Client: Which surface of the target does this binder cover?

Consultant: A patch of strands, loops and neighbouring helices on bacterial 2-amino-4-hydroxy-6-hydroxymethyldihydropteridine pyrophosphokinase. The structures, like every gain, loss or unchanged result, are computed estimates rather than measurements.

Client: Here is the target: MKHEKVIAAVAIGSNLSQPYYNLLTAENHLLALRESTNFRFSPIYKTAPIDSTGAPDYLNAVVVFETSLTPVVLLTELLSIETLNGRKRSFVNAPRTLDLDLLLYGDKIISTENLIVPHPRFHKRFFVLTPLNDLLPETQHPLLKASINELEQRLQTLYEKEKYISHFDQTFRSVSTNIH

And the starting 69-residue minibinder: PLSEAIIALLVARYGRWDRRIGPPPGNVPADFSEAVFRRRLAEARTPDEIWEVMDQWFDYLAQKRREQR

The two are predicted to dock like this:
């Protein structure tokens, strides 16, 4: 039995092995998700890791889309995309080259053995809030009962956003072209 | 209640953000510890309870990481 379509939001991140290329590859795989339509990709942002002596910056973005995939099936598809991107890893515990994290699935609250939605951290991180606010500023967090825009504003009252995140100078291909 | 194996999977799945640059944690209870986290997560019965315990765990990890600088 298929579920009703909901709006899902997914965080995209990479800091290893040519991060921009990894994001473009992820874009291609995400656009091919079955039972999913109306994809919107955010601007790409650059963020630095906390203990980043010598480590490369992360590139971060968010995608939103409509889907009738169930939460568990969607999670499985996202894990598959991560695995395909890192397929040439040759050892156990190799660093991941792509992170895909489910942030929101409609207005659902999900806490199962495999999945927690809303993601328990996204309201505390600019690398998710800023790109999510670009796409869904008025969407309400189902537990915190505040819009994405309000959550980012609250975080900005405590911290200078510019110290944590900046625009990256390249975009997803679907954003830079009006192709049907 | 969640089993120890499931708790380990959740920690592995959701712990990867603790290395990201971000604001300091907000409200970590003074008595919070890994033992308290594991007990509360094993006792959680509702999605709200699980979400709250996981959020506190990641604030705790971020705080410990800051204290080691």

Each candidate is compared with the parent, the best design so far. What about editing binder leucine 9 to arginine, in helix 1?

Consultant: The start has no reliable pose, so Leu9's contacts are unknown. The edit is expected to help, and this candidate becomes the parent. Arg9 hydrogen bonds to target Asn114, a link leucine's side chain cannot make, which may help settle the helix.

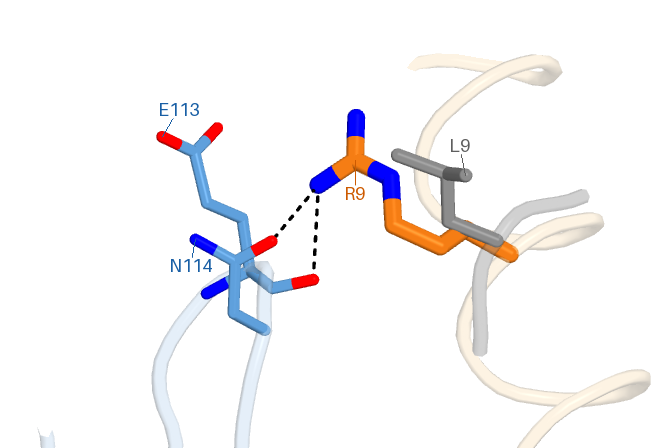
Leucine 9 to arginine near target Glu113 and Asn114, with the old side chain gray, the new one orange and target residues blue. Each close-up shows one of several predicted models, with close polar atoms joined by dashes; a bond that most other predictions lack is treated as absent in the text.

Client: And arginine 13 to valine, one turn along?

Consultant: Arg13 hydrogen bonds to the backbone of target Asn114. Valine is expected to hurt badly, so arginine stays. No dependable pose emerges, perhaps because a short hydrocarbon side chain cannot supply that bond.

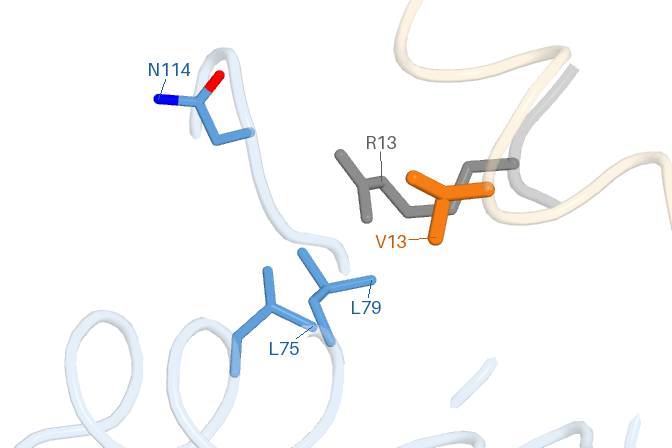
Arginine 13 to valine, with target Leu75, Leu79 and Asn114.

Client: What does tyrosine 14 to phenylalanine do?

Consultant: Tyr14, also in helix 1, rests against target Leu115, Ile116, His119 and Pro120 and hydrogen bonds to the Ile116 backbone. This edit is expected to hurt and is dropped. The binder's placement becomes uncertain. Only the hydroxyl is removed, so its hydrogen bond probably matters.

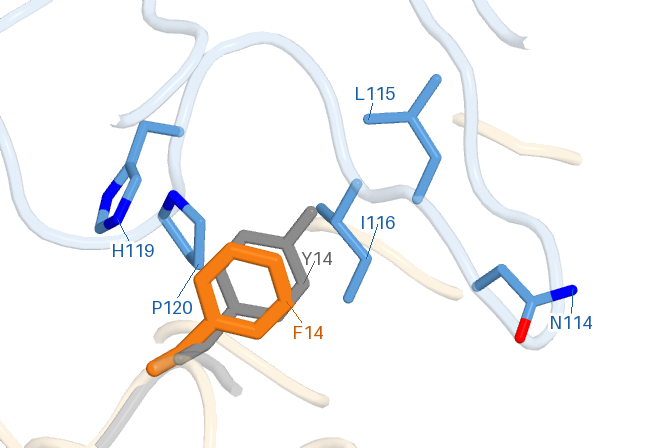
Tyrosine 14 to phenylalanine, with target Leu115, Ile116, His119 and Pro120.

Client: How about tryptophan 17 to phenylalanine, in the same helix?

Consultant: Trp17 hydrogen bonds to target Asp101 and sits among Leu103, His119, Arg121, Phe122, Arg125, Phe127 and Val128. The edit is expected to help greatly and is carried forward. Phe17 keeps most of that packing, loses the Asp101 bond and makes a backbone hydrogen bond to target Arg125. Binder Leu2, Ile21 and Pro23 gain contacts, while Leu10 loses one. The smaller ring may fit this largely hydrophobic pocket more comfortably.

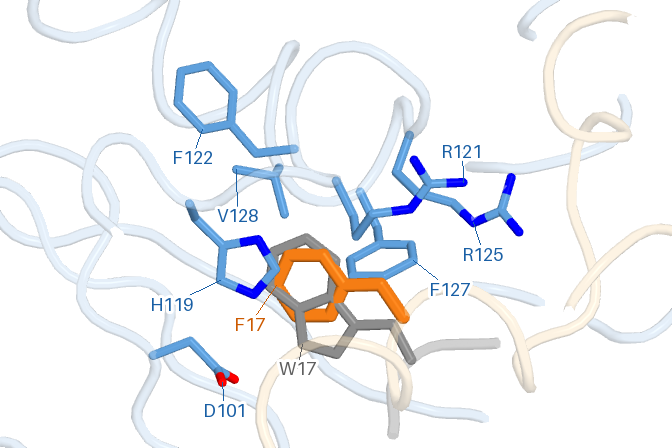
Tryptophan 17 to phenylalanine, with target Asp101, Phe122, Arg125 and Phe127.

Client: In helix 3, what about tryptophan 51 to tyrosine?

Consultant: Trp51 lies against target Ile116, Pro120, His123, His141 and Leu143 and hydrogen bonds to the Pro118 backbone. Tyrosine is expected to hurt severely, and the parent stands. The candidate lacks a trustworthy pose; tyrosine probably cannot match both the breadth of the indole ring and the position of its hydrogen bond donor.

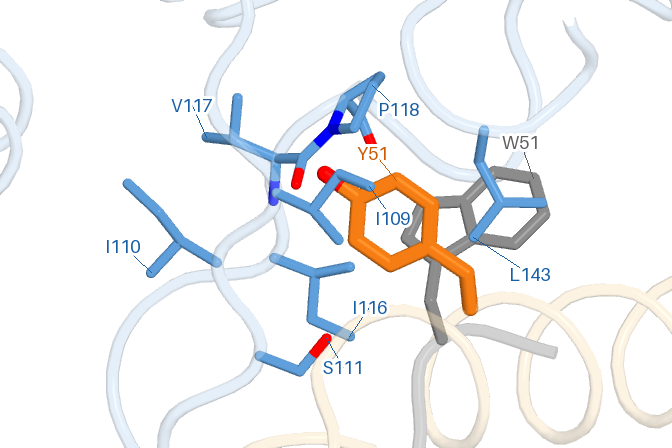
Tryptophan 51 to tyrosine, laid onto the parent's pose, with target Ile116, Pro118 and Leu143.

Client: And isoleucine 6 to alanine, in helix 1?

Consultant: Ile6 touches target Glu113. Alanine is expected to help, giving a new parent. Ala6 still touches Glu113, while binder Ser3 gains hydrogen bonds to it and binder Leu2 reaches target Thr112, although binder Ile21 leaves target Pro49. A small side chain may let this end of the helix sit closer.

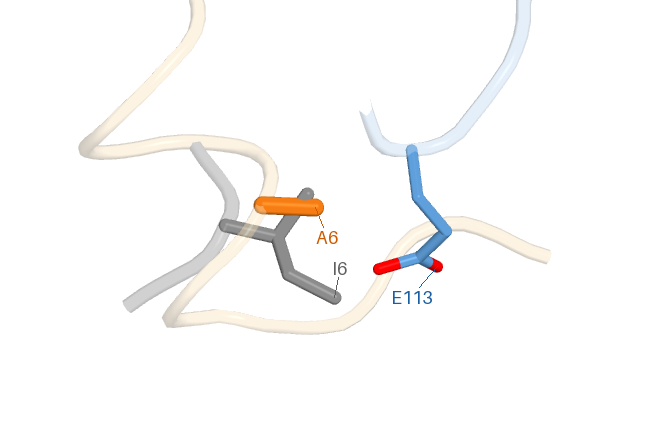
Isoleucine 6 to alanine beside target Glu113.

Client: What happens with alanine 6 to arginine?

Consultant: Ala6 has only that Glu113 contact. Arginine is expected to hurt, so alanine remains. Arg6 forms a salt bridge with target Glu113, but the contacts just gained by binder Leu2 and Ser3 disappear. As with isoleucine, bulk seems costly here, even with a complementary charge.

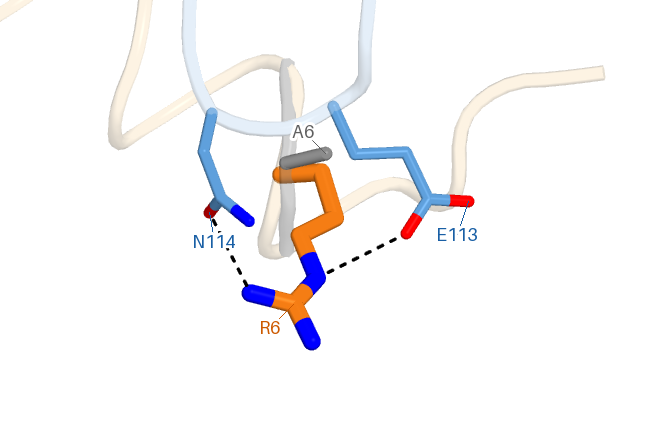
Alanine 6 to arginine, with target Glu113 and Asn114.

Client: How does aspartate 18 to threonine fare?

Consultant: Asp18, in helix 1, forms a salt bridge with target Arg121 and a backbone hydrogen bond to Arg125. The edit is expected to hurt a great deal and is set aside. Thr18 only grazes target Arg125, and losing the charge pair is the likely cost.

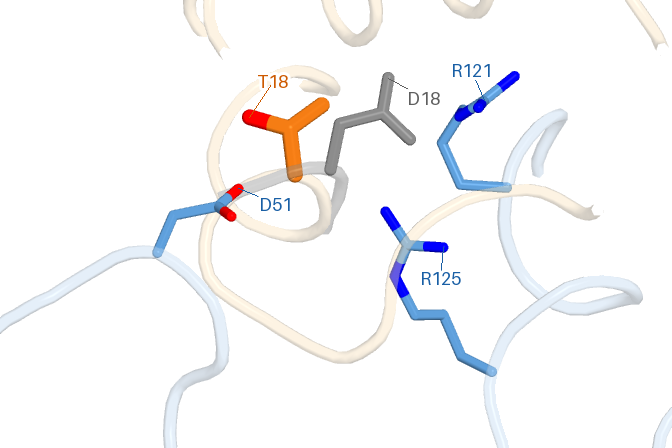
Aspartate 18 to threonine, with target Asp51, Arg121 and Arg125.

Client: And aspartate 55 to glycine, in helix 3?

Consultant: Asp55 makes salt bridges with target Arg121 and Lys124, plus a backbone hydrogen bond to Arg121. Glycine is expected to make little difference, so the parent is retained. Gly55 merely brushes target Pro120. Elsewhere some contacts go and others appear, including a backbone bond between binder Arg19 and target Ile50. These gains may compensate, or the bridges may contribute little.

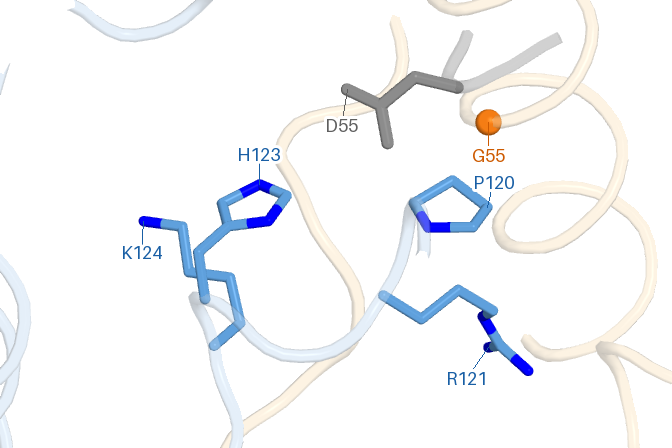
Aspartate 55 to glycine, with target Pro120, Arg121 and Lys124.

Client: What about phenylalanine 17 to glutamine?

Consultant: Phe17 occupies the pocket that includes target Leu103, Phe122, Phe127 and Val128. Replacing it is expected to hurt, and phenylalanine stays. Gln17 loses the pocket contacts and just skims target Asp51. A flexible polar side chain presumably suits those greasy walls poorly.

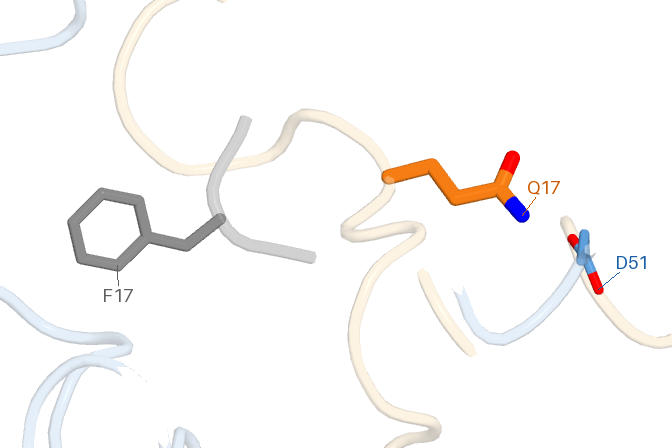
Phenylalanine 17 to glutamine near target Asp51, with the parent laid onto the new pose.

Client: And aspartate 59 to tyrosine?

Consultant: From helix 3, Asp59 forms salt bridges with target Arg121 and Lys124. Tyrosine is expected to hurt sharply and is not kept. There is no reliable pose, plausibly because a bulky neutral ring replaces an acid facing two positive charges.

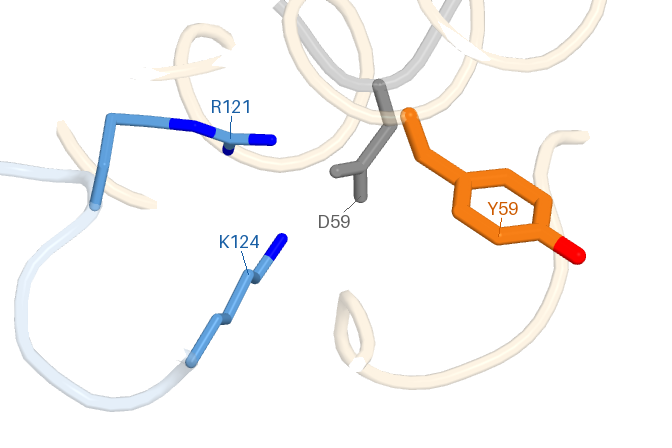
Aspartate 59 to tyrosine, laid onto the parent's pose, with target Arg121 and Lys124.

Client: What does phenylalanine 58 to glycine do, next door?

Consultant: Phe58 covers target Ile116, Pro120 and Arg121. The edit is expected to hurt heavily, leaving the parent in place. Gly58 makes only faint contact with target Arg121. Lost packing is the likely cause, and glycine may also loosen the helix.

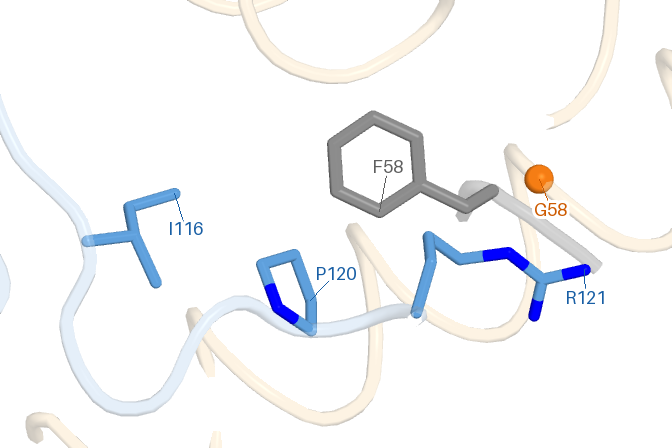
Phenylalanine 58 to glycine, with target Ile116, Pro120 and Arg121.

Client: How about tryptophan 51 to phenylalanine?

Consultant: In this parent, Trp51 has its earlier packing and its bond to target Pro118, plus a backbone hydrogen bond to target Ser111. Phenylalanine is expected to hurt greatly, so tryptophan stays. Phe51 still meets target Pro120, His123, His141 and Leu143, but loses Ile116 and both bonds. An aromatic ring alone appears insufficient.

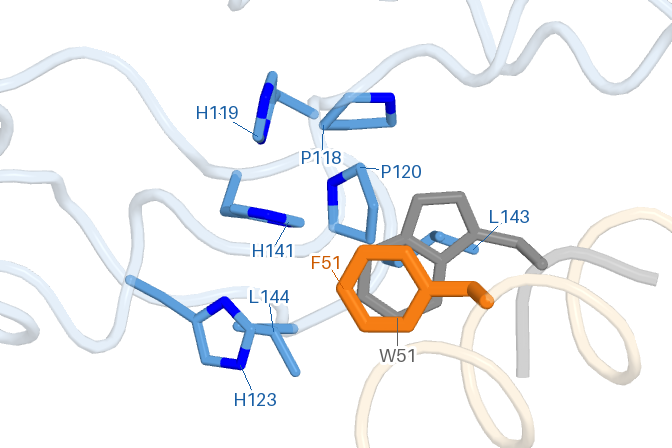
Tryptophan 51 to phenylalanine, with target Pro118, Pro120, His123, His141 and Leu143.

Client: And aspartate 59 to leucine?

Consultant: Asp59 pairs with target Arg121 and Lys124. This edit is expected to hurt badly and is discarded. The binder cannot be placed with confidence. Leucine is much nearer aspartate's size than tyrosine is, which points to lost charge as the shared problem.

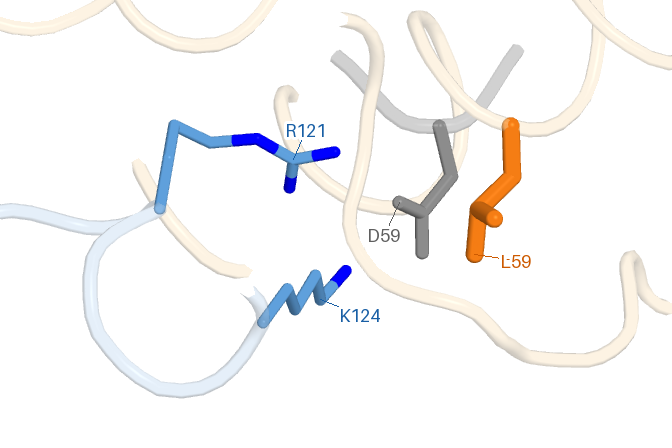
Aspartate 59 to leucine, laid onto the parent's pose, with target Arg121 and Lys124.

Client: What happens with aspartate 18 to tryptophan?

Consultant: Asp18 holds target Arg121 by charge and Arg125 through a backbone bond. Tryptophan is expected to hurt severely, so the acid remains. No convincing pose results. Together with threonine, this suggests that neither a small nor a large neutral residue replaces the carboxylate.

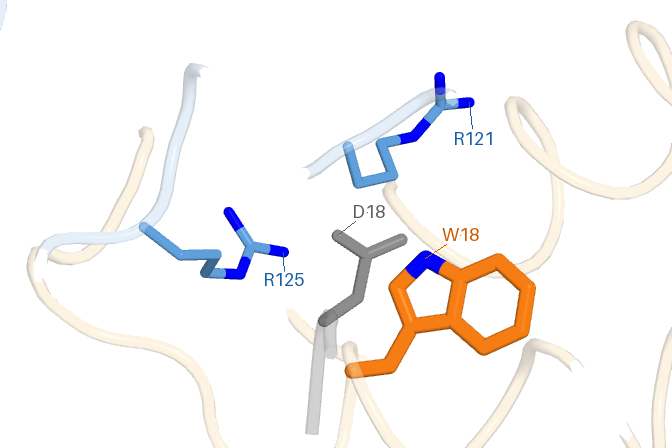
Aspartate 18 to tryptophan, with target Arg121 and Arg125.

Client: And tryptophan 51 to alanine?

Consultant: Trp51 spans the target pocket around Ile116, His123 and Leu143 and bonds to Pro118 and Ser111. Alanine is expected to hurt a great deal, and the parent is unchanged. Ala51 scarcely reaches target Pro120, its methyl group probably leaving the pocket mostly empty.

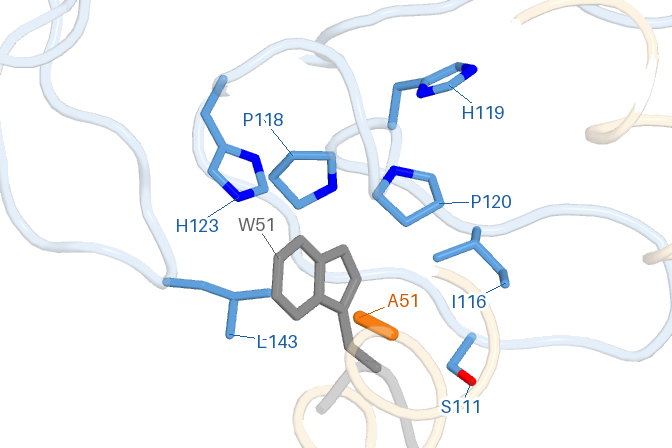
Tryptophan 51 to alanine, with target Ile116, Pro118, Pro120, His123 and Leu143.

Client: How does tyrosine 14 to valine fare?

Consultant: Tyr14 now contacts target Ile116, His119 and Pro120, still bonding to the Ile116 backbone. The edit is expected to hurt heavily and is not adopted. Val14 touches target His119, Pro120 and Arg121 but loses Ile116, while binder Arg20 trades hydrogen bonds to target Thr47 and Asn60 for a salt bridge with Asp99. Phenylalanine's smaller penalty, though on an earlier parent, suggests that ring and hydroxyl both contribute.

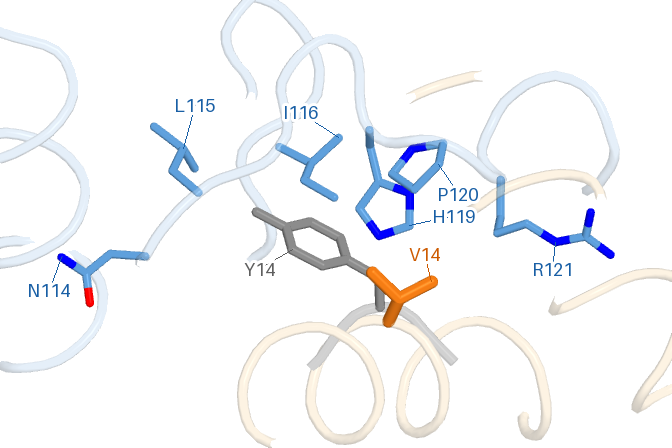
Tyrosine 14 to valine, with target Ile116, His119, Pro120 and Arg121.

Client: Which design is best overall?

Consultant: The one combining leucine 9 to arginine, tryptophan 17 to phenylalanine and isoleucine 6 to alanine. It ranks far above the start and has a confidently predicted interface.

Its sequence is: PLSEAAIARLVARYGRFDRRIGPPPGNVPADFSEAVFRRRLAEARTPDEIWEVMDQWFDYLAQKRREQR

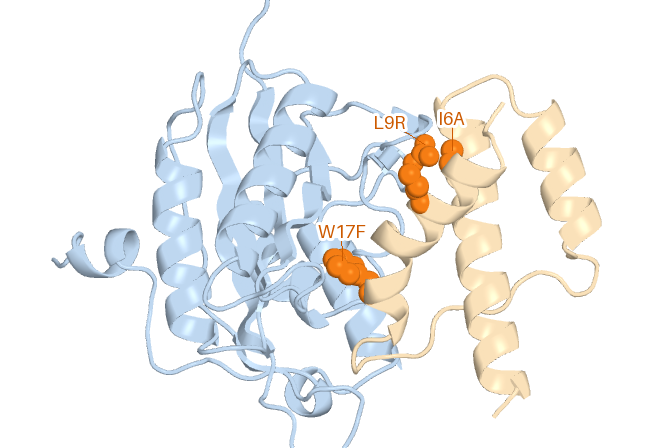
The whole final complex, with the target pale blue, the binder pale orange and side chains that differ from the start as orange spheres.

Client: So what does this target want from a binder?

Consultant: The predictions favor closely fitted aromatic residues around the target stretch from Ile116 to His123. On the binder, that means tryptophan at 51 and tyrosine at 14, each combining packing with a hydrogen bond to the target backbone, and phenylalanine at 58 and 17. At 17, it is preferred to both the larger tryptophan and the polar glutamine.

They also favor aspartates at binder positions 18, facing target Arg121, and 59, facing Arg121 and Lys124. Binder Asp55 appears dispensable despite similar partners, so a salt bridge in a model need not be important. Near target Glu113 and Asn114, the preference is for a small residue at binder position 6 and arginines at 9 and 13, though the final contacts do not explain the preference at 13. The edits to avoid are those that add bulk at 6, remove the charge at 18 or 59, or trim the aromatic side chains at 14, 51 or 58.